# Editing a minibinder against an arginine repressor

The target was the arginine repressor of a Chloroflexota bacterium.

Target sequence: MSKRKRQEAILSLIAKHQIATQEELVERLSRVGMPTTQATVSRDIAELGLVRIGGPESHYGKPSEGLGAASPGGREDRLRRLLRDLPLTVRRGQGIAVLTTTPGSANSIASAIDAVAWPEVIGTLAGDDTIFVALELHPRAYGGLAQRLAGLGAYVQPED

Starting binder sequence: MSWEEKERRLRELLRRELGLDEEELGRAYEAFKERYPDPEKAVEAFERFYNGVVAYFEEKRRRQ

Predicted structure:
Amino acid sequence: MSKRKRQEAILSLIAKHQIATQEELVERLSRVGMPTTQATVSRDIAELGLVRIGGPESHYGKPSEGLGAASPGGREDRLRRLLRDLPLTVRRGQGIAVLTTTPGSANSIASAIDAVAWPEVIGTLAGDDTIFVALELHPRAYGGLAQRLAGLGAYVQPED
Amino acid sequence: MSWEEKERRLRELLRRELGLDEEELGRAYEAFKERYPDPEKAVEAFERFYNGVVAYFEEKRRRQ
Repeated sequence: MSKRKRQEAILSLIAKHQIATQEELVERLSRVGMPTTQATVSRDIAELGLVRIGGPESHYGKPSEGLGAASPGGREDRLRRLLRDLPLTVRRGQGIAVLTTTPGSANSIASAIDAVAWPEVIGTLAGDDTIFVALELHPRAYGGLAQRLAGLGAYVQPED
Repeated sequence: MSWEEKERRLRELLRRELGLDEEELGRAYEAFKERYPDPEKAVEAFERFYNGVVAYFEEKRRRQ
């Protein structure tokens, strides 16, 4: 069974529709050929980091969609909370930063780093446990990033 | 090596080593263009990232 395909479908459906309940999400997944249970969808929602956005007519969405007016400090607090539970090691690569974490967690951390929008970071690419950070062309970009991540609880590996 | 050839090789490397699909790889390149409207700087930033990722995987293989 392809969990990745189901979770991709969930993201596609919430991008196209304002889905207010897990029952509705289960129904829509069935209609696109991916029948599932509410228990499975509940776990998928948690793994994808989806939240309810809006007031009385709230719907599921990604936290970054609800942070259009949020300050960088609020996005930084989210990253801090992730790093409390998910160890992150930071080391210098050749012109990049290489971050490692718990298997299966790299995408969540990379997404949270992108959302903070630090000037040292152009963007990130994540595998299963590894994140490559594209650094700003400034020669101090790695050091600035490492200091920011250390302040949030990451371990900065000493250079050999 | 041309920019297009470097991009192709990086895409092949990342697909093989990290399992990334074409959509994820395309978004990575767009991040450089968004940060640097000057195309020469966007290319410079991409080449630096490319060389760093290649160096990472070459070093990883040496230790295995």

All structures and effects on binding described here were computed, not measured.

## 1. A45->W

In the starting binder, A45 on helix 3 rested against the target's loop residue L137. With tryptophan there, predicted affinity was far lower.

W45 reached target I122 and A134 instead of L137, and binder R35 lost its hydrogen bond to the backbone of target P119. The large ring probably forced the surrounding interface to shift.

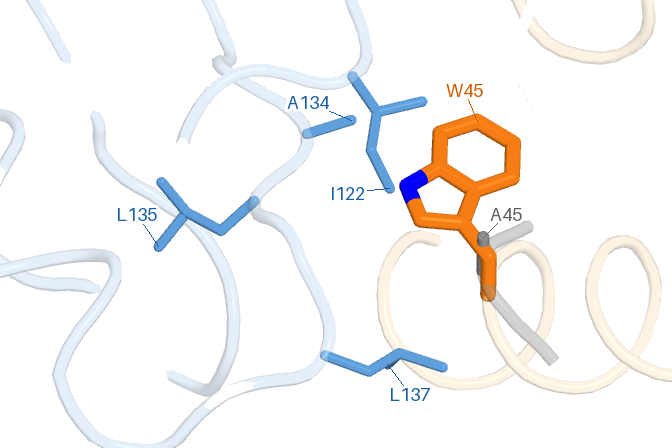
A45->W near target I122, A134, L135 and L137, with the old binder laid onto the new pose (old side chain gray, new one orange, target residues blue). In every panel, a dashed line is a polar contact in that particular model; the text follows the consensus of the predictions, so the two can differ.

## 2. E24->F, A31->L, A45->Q, R48->H

On helix 2, binder E24 and A31 only grazed target L125 and I122, respectively. Binder A45 and R48 both met target L137, and R48 also reached G95. This mutant ranked lower than the parent sequence.

Binder L31 gained contact with target G123, but H48 lacked the G95 contact, and binder Y36 lost both its packing and its backbone hydrogen bond with L137. Crowding by Q45 was a plausible cause, though no edit was isolated.

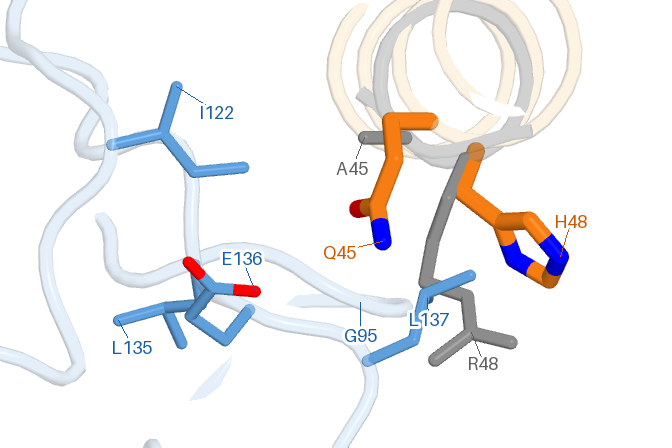
R48->H and A45->Q beside target G95, I122, L135, E136 and L137.

## 3. E24->W, A45->L, A55->Q

Before these edits, binder E24 skimmed target L125, A45 touched L137, and A55 lay against Q94. By the model, the mutant was far less likely to bind.

Binder W24 settled onto target L125, L45 added I122, and Q55 kept Q94. However, binder A28 lost target L125, and Y36 again let go of L137. The added bulk seemed to make contacts at the expense of existing ones.

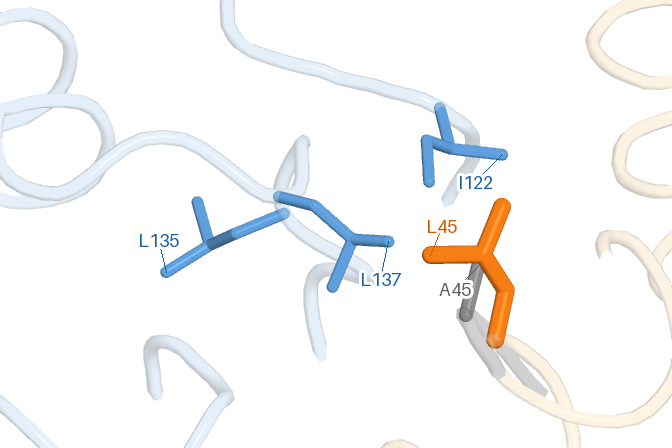
A45->L with target I122, L135 and L137.

## 4. A45->L

Here leucine alone replaced binder A45, the small neighbor of target L137. The edit was predicted to diminish binding sharply.

L45 touched target I122, E136 and L137, while binder Y36 lost its hold on L137 and R35 lost its bond to the target's P119 backbone. Leucine by itself was therefore enough for a large drop. Although it matched the hydrophobic surroundings, it probably did not fit the space.

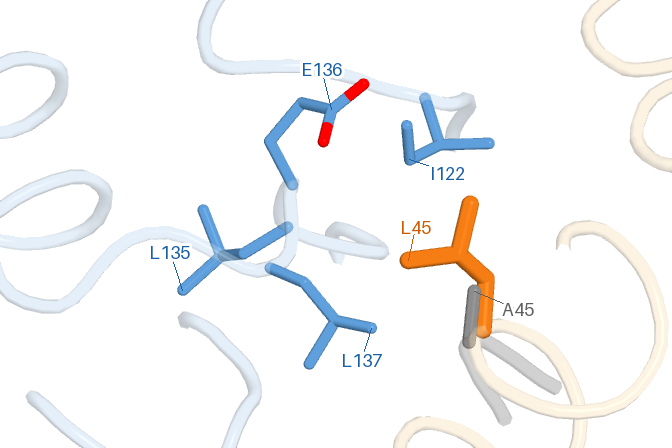
A45->L among target I122, L135, E136 and L137.

## 5. E22->D, P39->T, A42->G, A45->V

Binder E22, P39 and A42 had no lasting contact with the target, whereas A45 sat against its L137. The mutant ranked far lower, leaving the starting design as the parent sequence.

V45 reached target I122 as well as L137. Binder K41 took over the salt bridge to target E136 from R35, and hydrogen bonds to the target backbone at P119 and L137 disappeared. Even valine may have been too large, although glycine and valine, both poorer helix formers than alanine, could also have loosened helix 3.

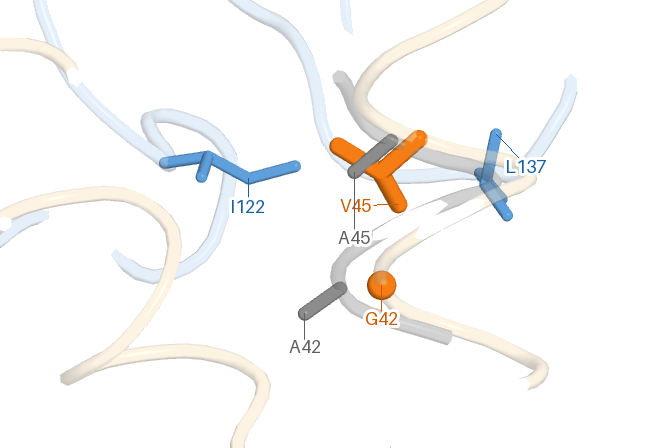
A45->V and A42->G near target I122 and L137, with the old binder laid onto the new pose.

## 6. L20->A, A28->L, K41->L

Binder L20, in a loop, and A28, on helix 2, both leaned on target L125, while binder K41 brushed L137. Predicted affinity was higher, and this mutant became the parent sequence.

L28 spanned target G123 and L125, and binder A31 came against target I122. A20 made no steady contact, and L41 remained marginal. Because glycine has no side chain, the target strand at G123 probably offered room that leucine could fill, though this mutant alone could not assign the credit.

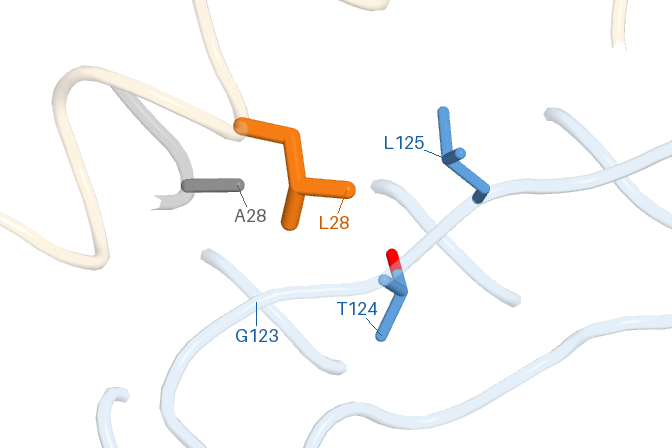
A28->L beside target G123, T124 and L125.

## 7. L14->Y, E23->W, G52->V

In the new parent sequence, L14 touched target L125, E23 had no steady partner, and G52 lay just within reach of target Q94 and I96. Together, the edits were predicted to diminish binding greatly.

Y14 kept L125, W23 found target R43, and V52 pressed against Q94 and I96. Along helix 3, binder E44, F49 and A55 lost target L137, V133 and Q94, respectively. Valine may have wedged that helix away where glycine had allowed a close approach, but the other edits could have contributed.

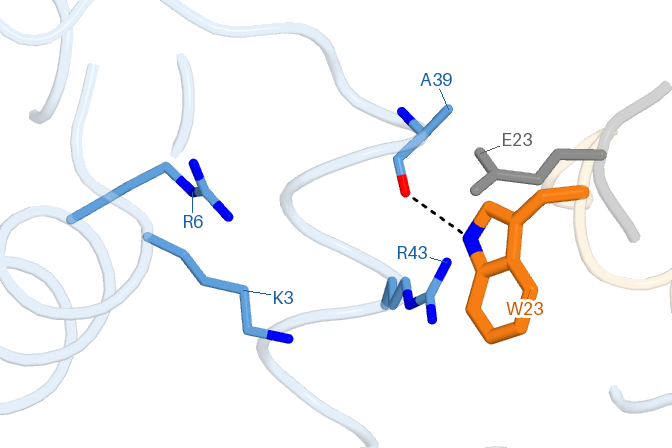
E23->W with target K3, R6, A39 and R43.

## 8. E30->R, L41->V, R48->K

Binder E30 made no regular target contact, L41 grazed target L137, and R48 rested on it. Predicted affinity was essentially unchanged, and the parent sequence was kept.

R30 and V41 stayed peripheral, while K48 touched target G95 instead of L137. Binder E24 also gained a hydrogen bond to the backbone of target A126, without evident net benefit. The charge reversal lay outside the interface and the other edits were conservative, which may explain the tolerance.

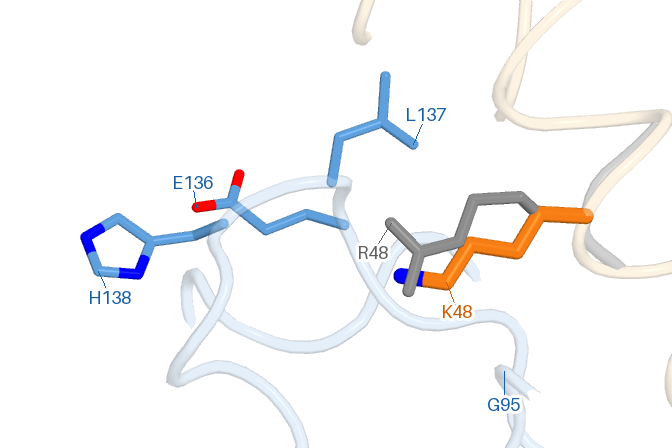
R48->K near target G95, E136, L137 and H138.

## 9. L28->A

This edit returned binder L28, which covered target G123 and L125, to its original alanine. The mutant ranked lower.

A28 still touched L125 but no longer reached G123. This single reversion showed that L28 contributed to the predicted gain in mutant 6, probably by filling the space over the target's glycine.

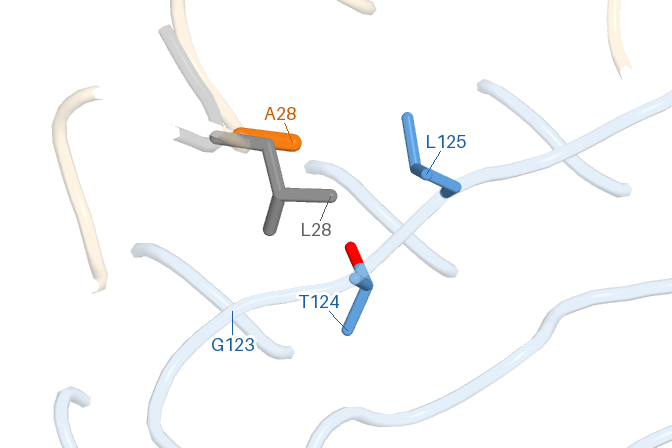
L28->A beside target G123, T124 and L125.

## 10. L28->W, E44->F, Y56->I

Binder L28 lay over target G123 and L125, E44 met L137, and Y56 lay against R91, V98 and F132. With all three replaced, predicted affinity was much lower.

W28 added contacts with target T124 and A134, including a hydrogen bond to the T124 backbone, and F44 kept L137. The shorter I56 missed R91, and binder A55 lost target Q94. Removing tyrosine's broad ring may have been costly, or tryptophan may have overfilled its site. These possibilities could not be separated.

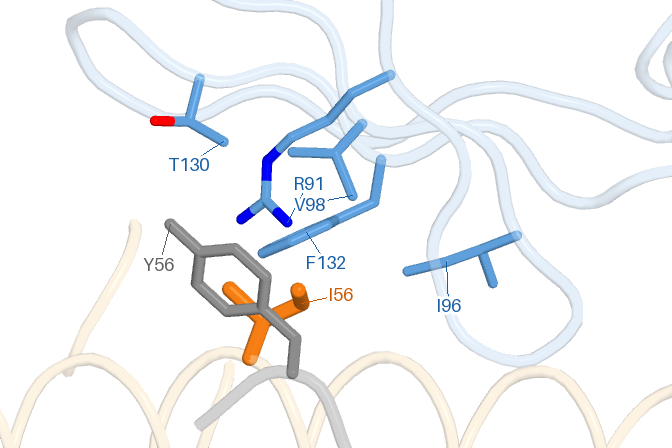
Y56->I among target R91, I96, V98, T130 and F132.

## 11. L28->Y, R48->W, V53->K

The replaced binder residues were L28, over target G123 and L125; R48, beside target L137; and V53, against target F132. The model made this mutant far less likely to bind.

No reliable arrangement of the complex emerged, so contacts could not explain the result. One chemical guess was that charged lysine suited the nonpolar surface of F132 poorly, although either new aromatic ring could also have interfered.

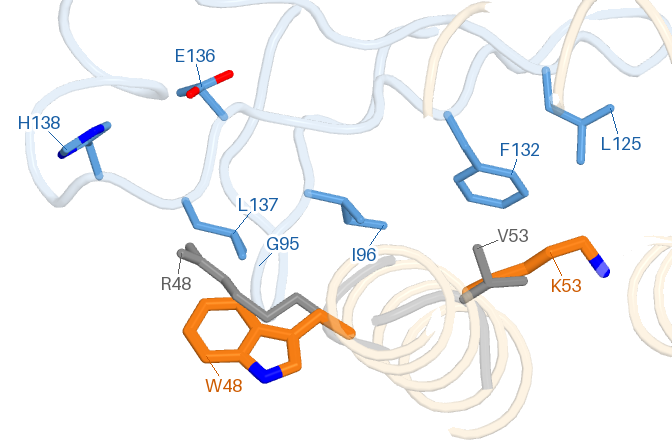
R48->W and V53->K with target G95, I96, L125, F132 and L137 among the residues drawn.

## 12. R48->V

Binder R48, on helix 3, touched target L137 in the parent sequence. Valine in its place was predicted to boost binding, and the edit was carried forward.

V48 nestled against the target's loop residue G95. Lysine had reached G95 in mutant 8 without a net gain, so that contact alone was an incomplete explanation. A compact, uncharged side chain may have fitted between the target's loops more easily than a long, flexible, charged one.

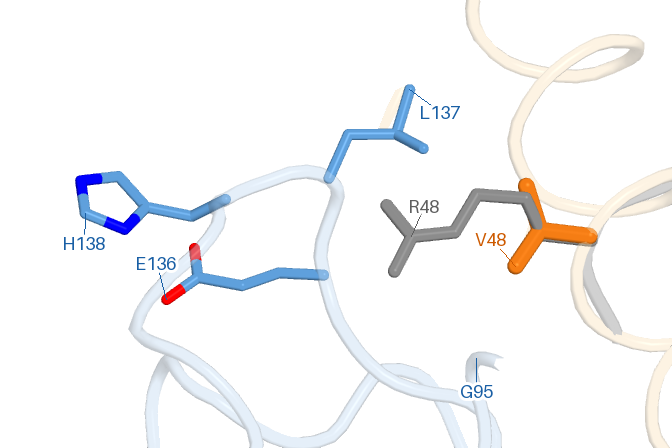
R48->V near target G95, E136, L137 and H138.

## 13. L14->K, Y36->T, V53->F

Binder L14 touched target L125, and V53 touched F132. The binder's loop residue Y36 lay against target I122 and L137 and hydrogen-bonded to the L137 backbone. The mutant ranked about level with the parent sequence and was not adopted.

T36 retained only glancing contacts, but K14 kept L125, and F53 bridged L125 and F132. Binder E24 and L25 also closed onto target L125. Gains around that strand may have offset the lost tyrosine, so the tie did not show that each edit was harmless.

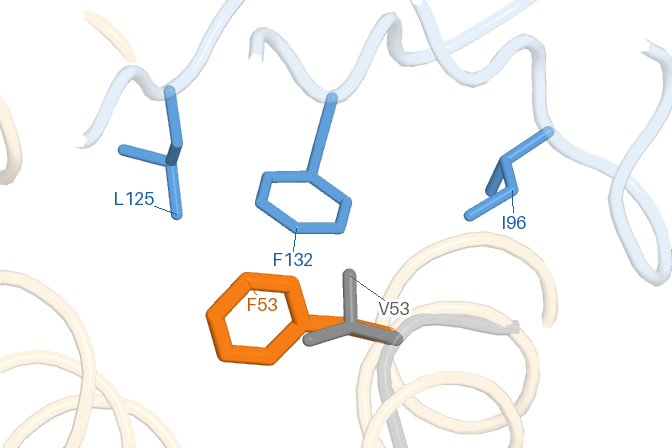
V53->F near target I96, L125 and F132, with the old binder laid onto the new pose.

## 14. D21->S

Binder D21 sat in the loop between helices 1 and 2, with no consistent target partner. Serine left predicted affinity about the same, and the parent sequence stayed in place.

S21 likewise made no steady contact, suggesting that the negative charge here mattered little to the interface.

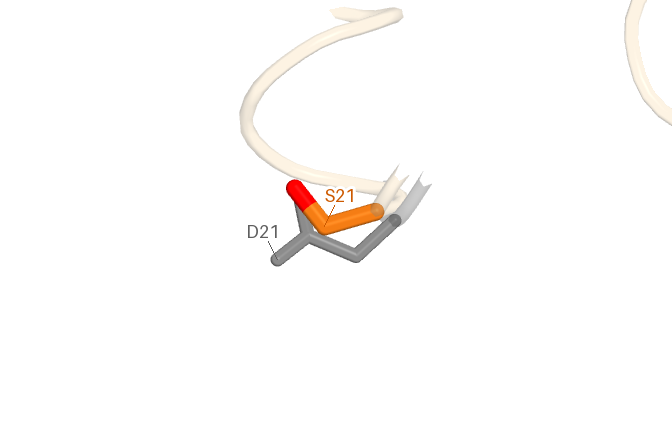
D21->S, with no target residue close enough to draw.

## 15. D21->S, E24->G, A42->R, F46->L

Binder D21, A42 and F46 lacked steady target contacts, while E24 brushed target N107, L125 and A126. This mutant was more likely to bind, by the model, and all four edits entered the parent sequence.

G24 only grazed L125, and the other new residues stayed off the interface. Instead, the unedited binder L18 gained contacts with target L125, A126 and T130, while binder F49 lost V133. The benefit was probably indirect, perhaps through a resettling of the helices. D21->S had been neutral alone, but no single edit could be credited.

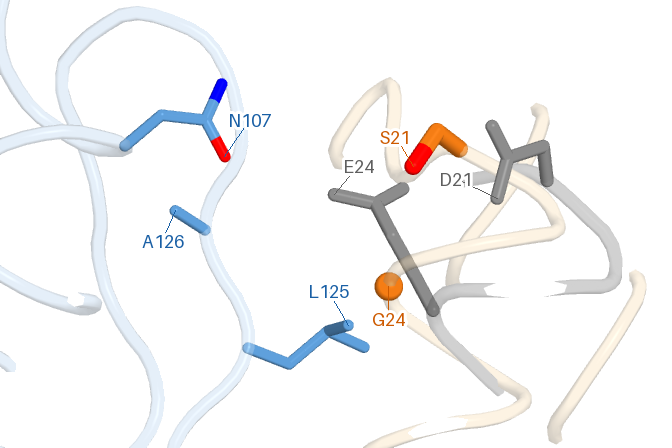
E24->G and D21->S with target N107, L125 and A126.

## 16. A20->G

By now, the binder's loop residue A20 rested against target L125. Removing its methyl group lowered predicted affinity, so alanine was retained.

G20 merely skimmed target A126, and binder L18 lost its recent contacts with L125, A126 and T130. New contacts from binder L28 and F49 did not compensate. Glycine's flexibility may have loosened the loop that positioned L18.

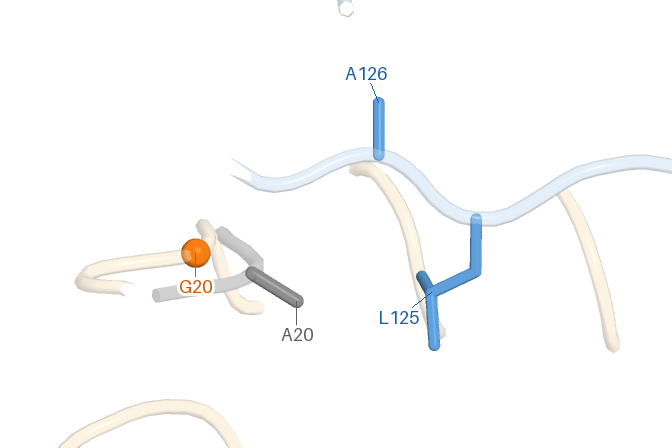
A20->G beside target L125 and A126.

## The final design and what the target wanted

Mutant 15 was the best overall, ranking far higher than the start, with a confidently predicted interface. It carried L20->A, D21->S, E24->G, A28->L, K41->L, A42->R, F46->L and R48->V.

Final binder sequence: MSWEEKERRLRELLRRELGASEEGLGRLYEAFKERYPDPELRVEALEVFYNGVVAYFEEKRRRQ

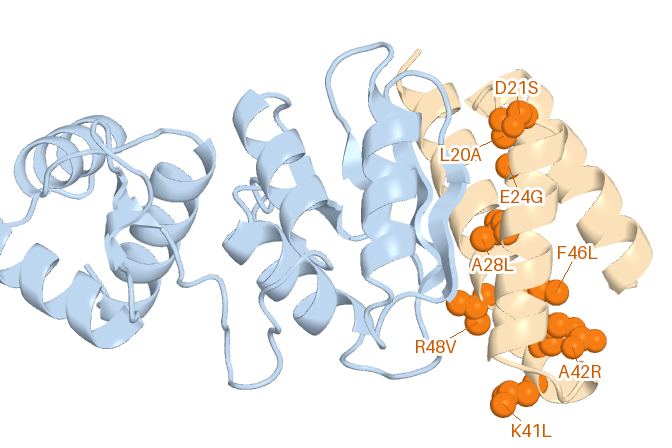
The final complex, with the target pale blue, the binder pale orange and side chains that differ from the start as orange spheres.

The predictions favored a hydrophobic face laid across the target's strands. Binder L14, L18, A20, L25 and L28 surrounded target L125, while binder F49, V53, Y56 and F57 gathered on target F132, and binder F32 covered target I122 and A134. Binder R35 and Y36 supplied polar links to target E136 and to the backbone at P119, V121 and L137. Many of these binder positions were never edited alone, so their importance was inferred from contacts.

The clearest predicted preferences were for alanine at binder position 45, beside target L137; leucine over alanine at 28, above target G123; valine over arginine at 48, next to target G95; and alanine over glycine at 20. Above all, the predictions argued against enlarging A45, since every mutant that did so ranked lower. More tentatively, because the edits came in groups, they disfavored bulk at binder position 52, lysine at 53 and loss of the aromatic ring at 56.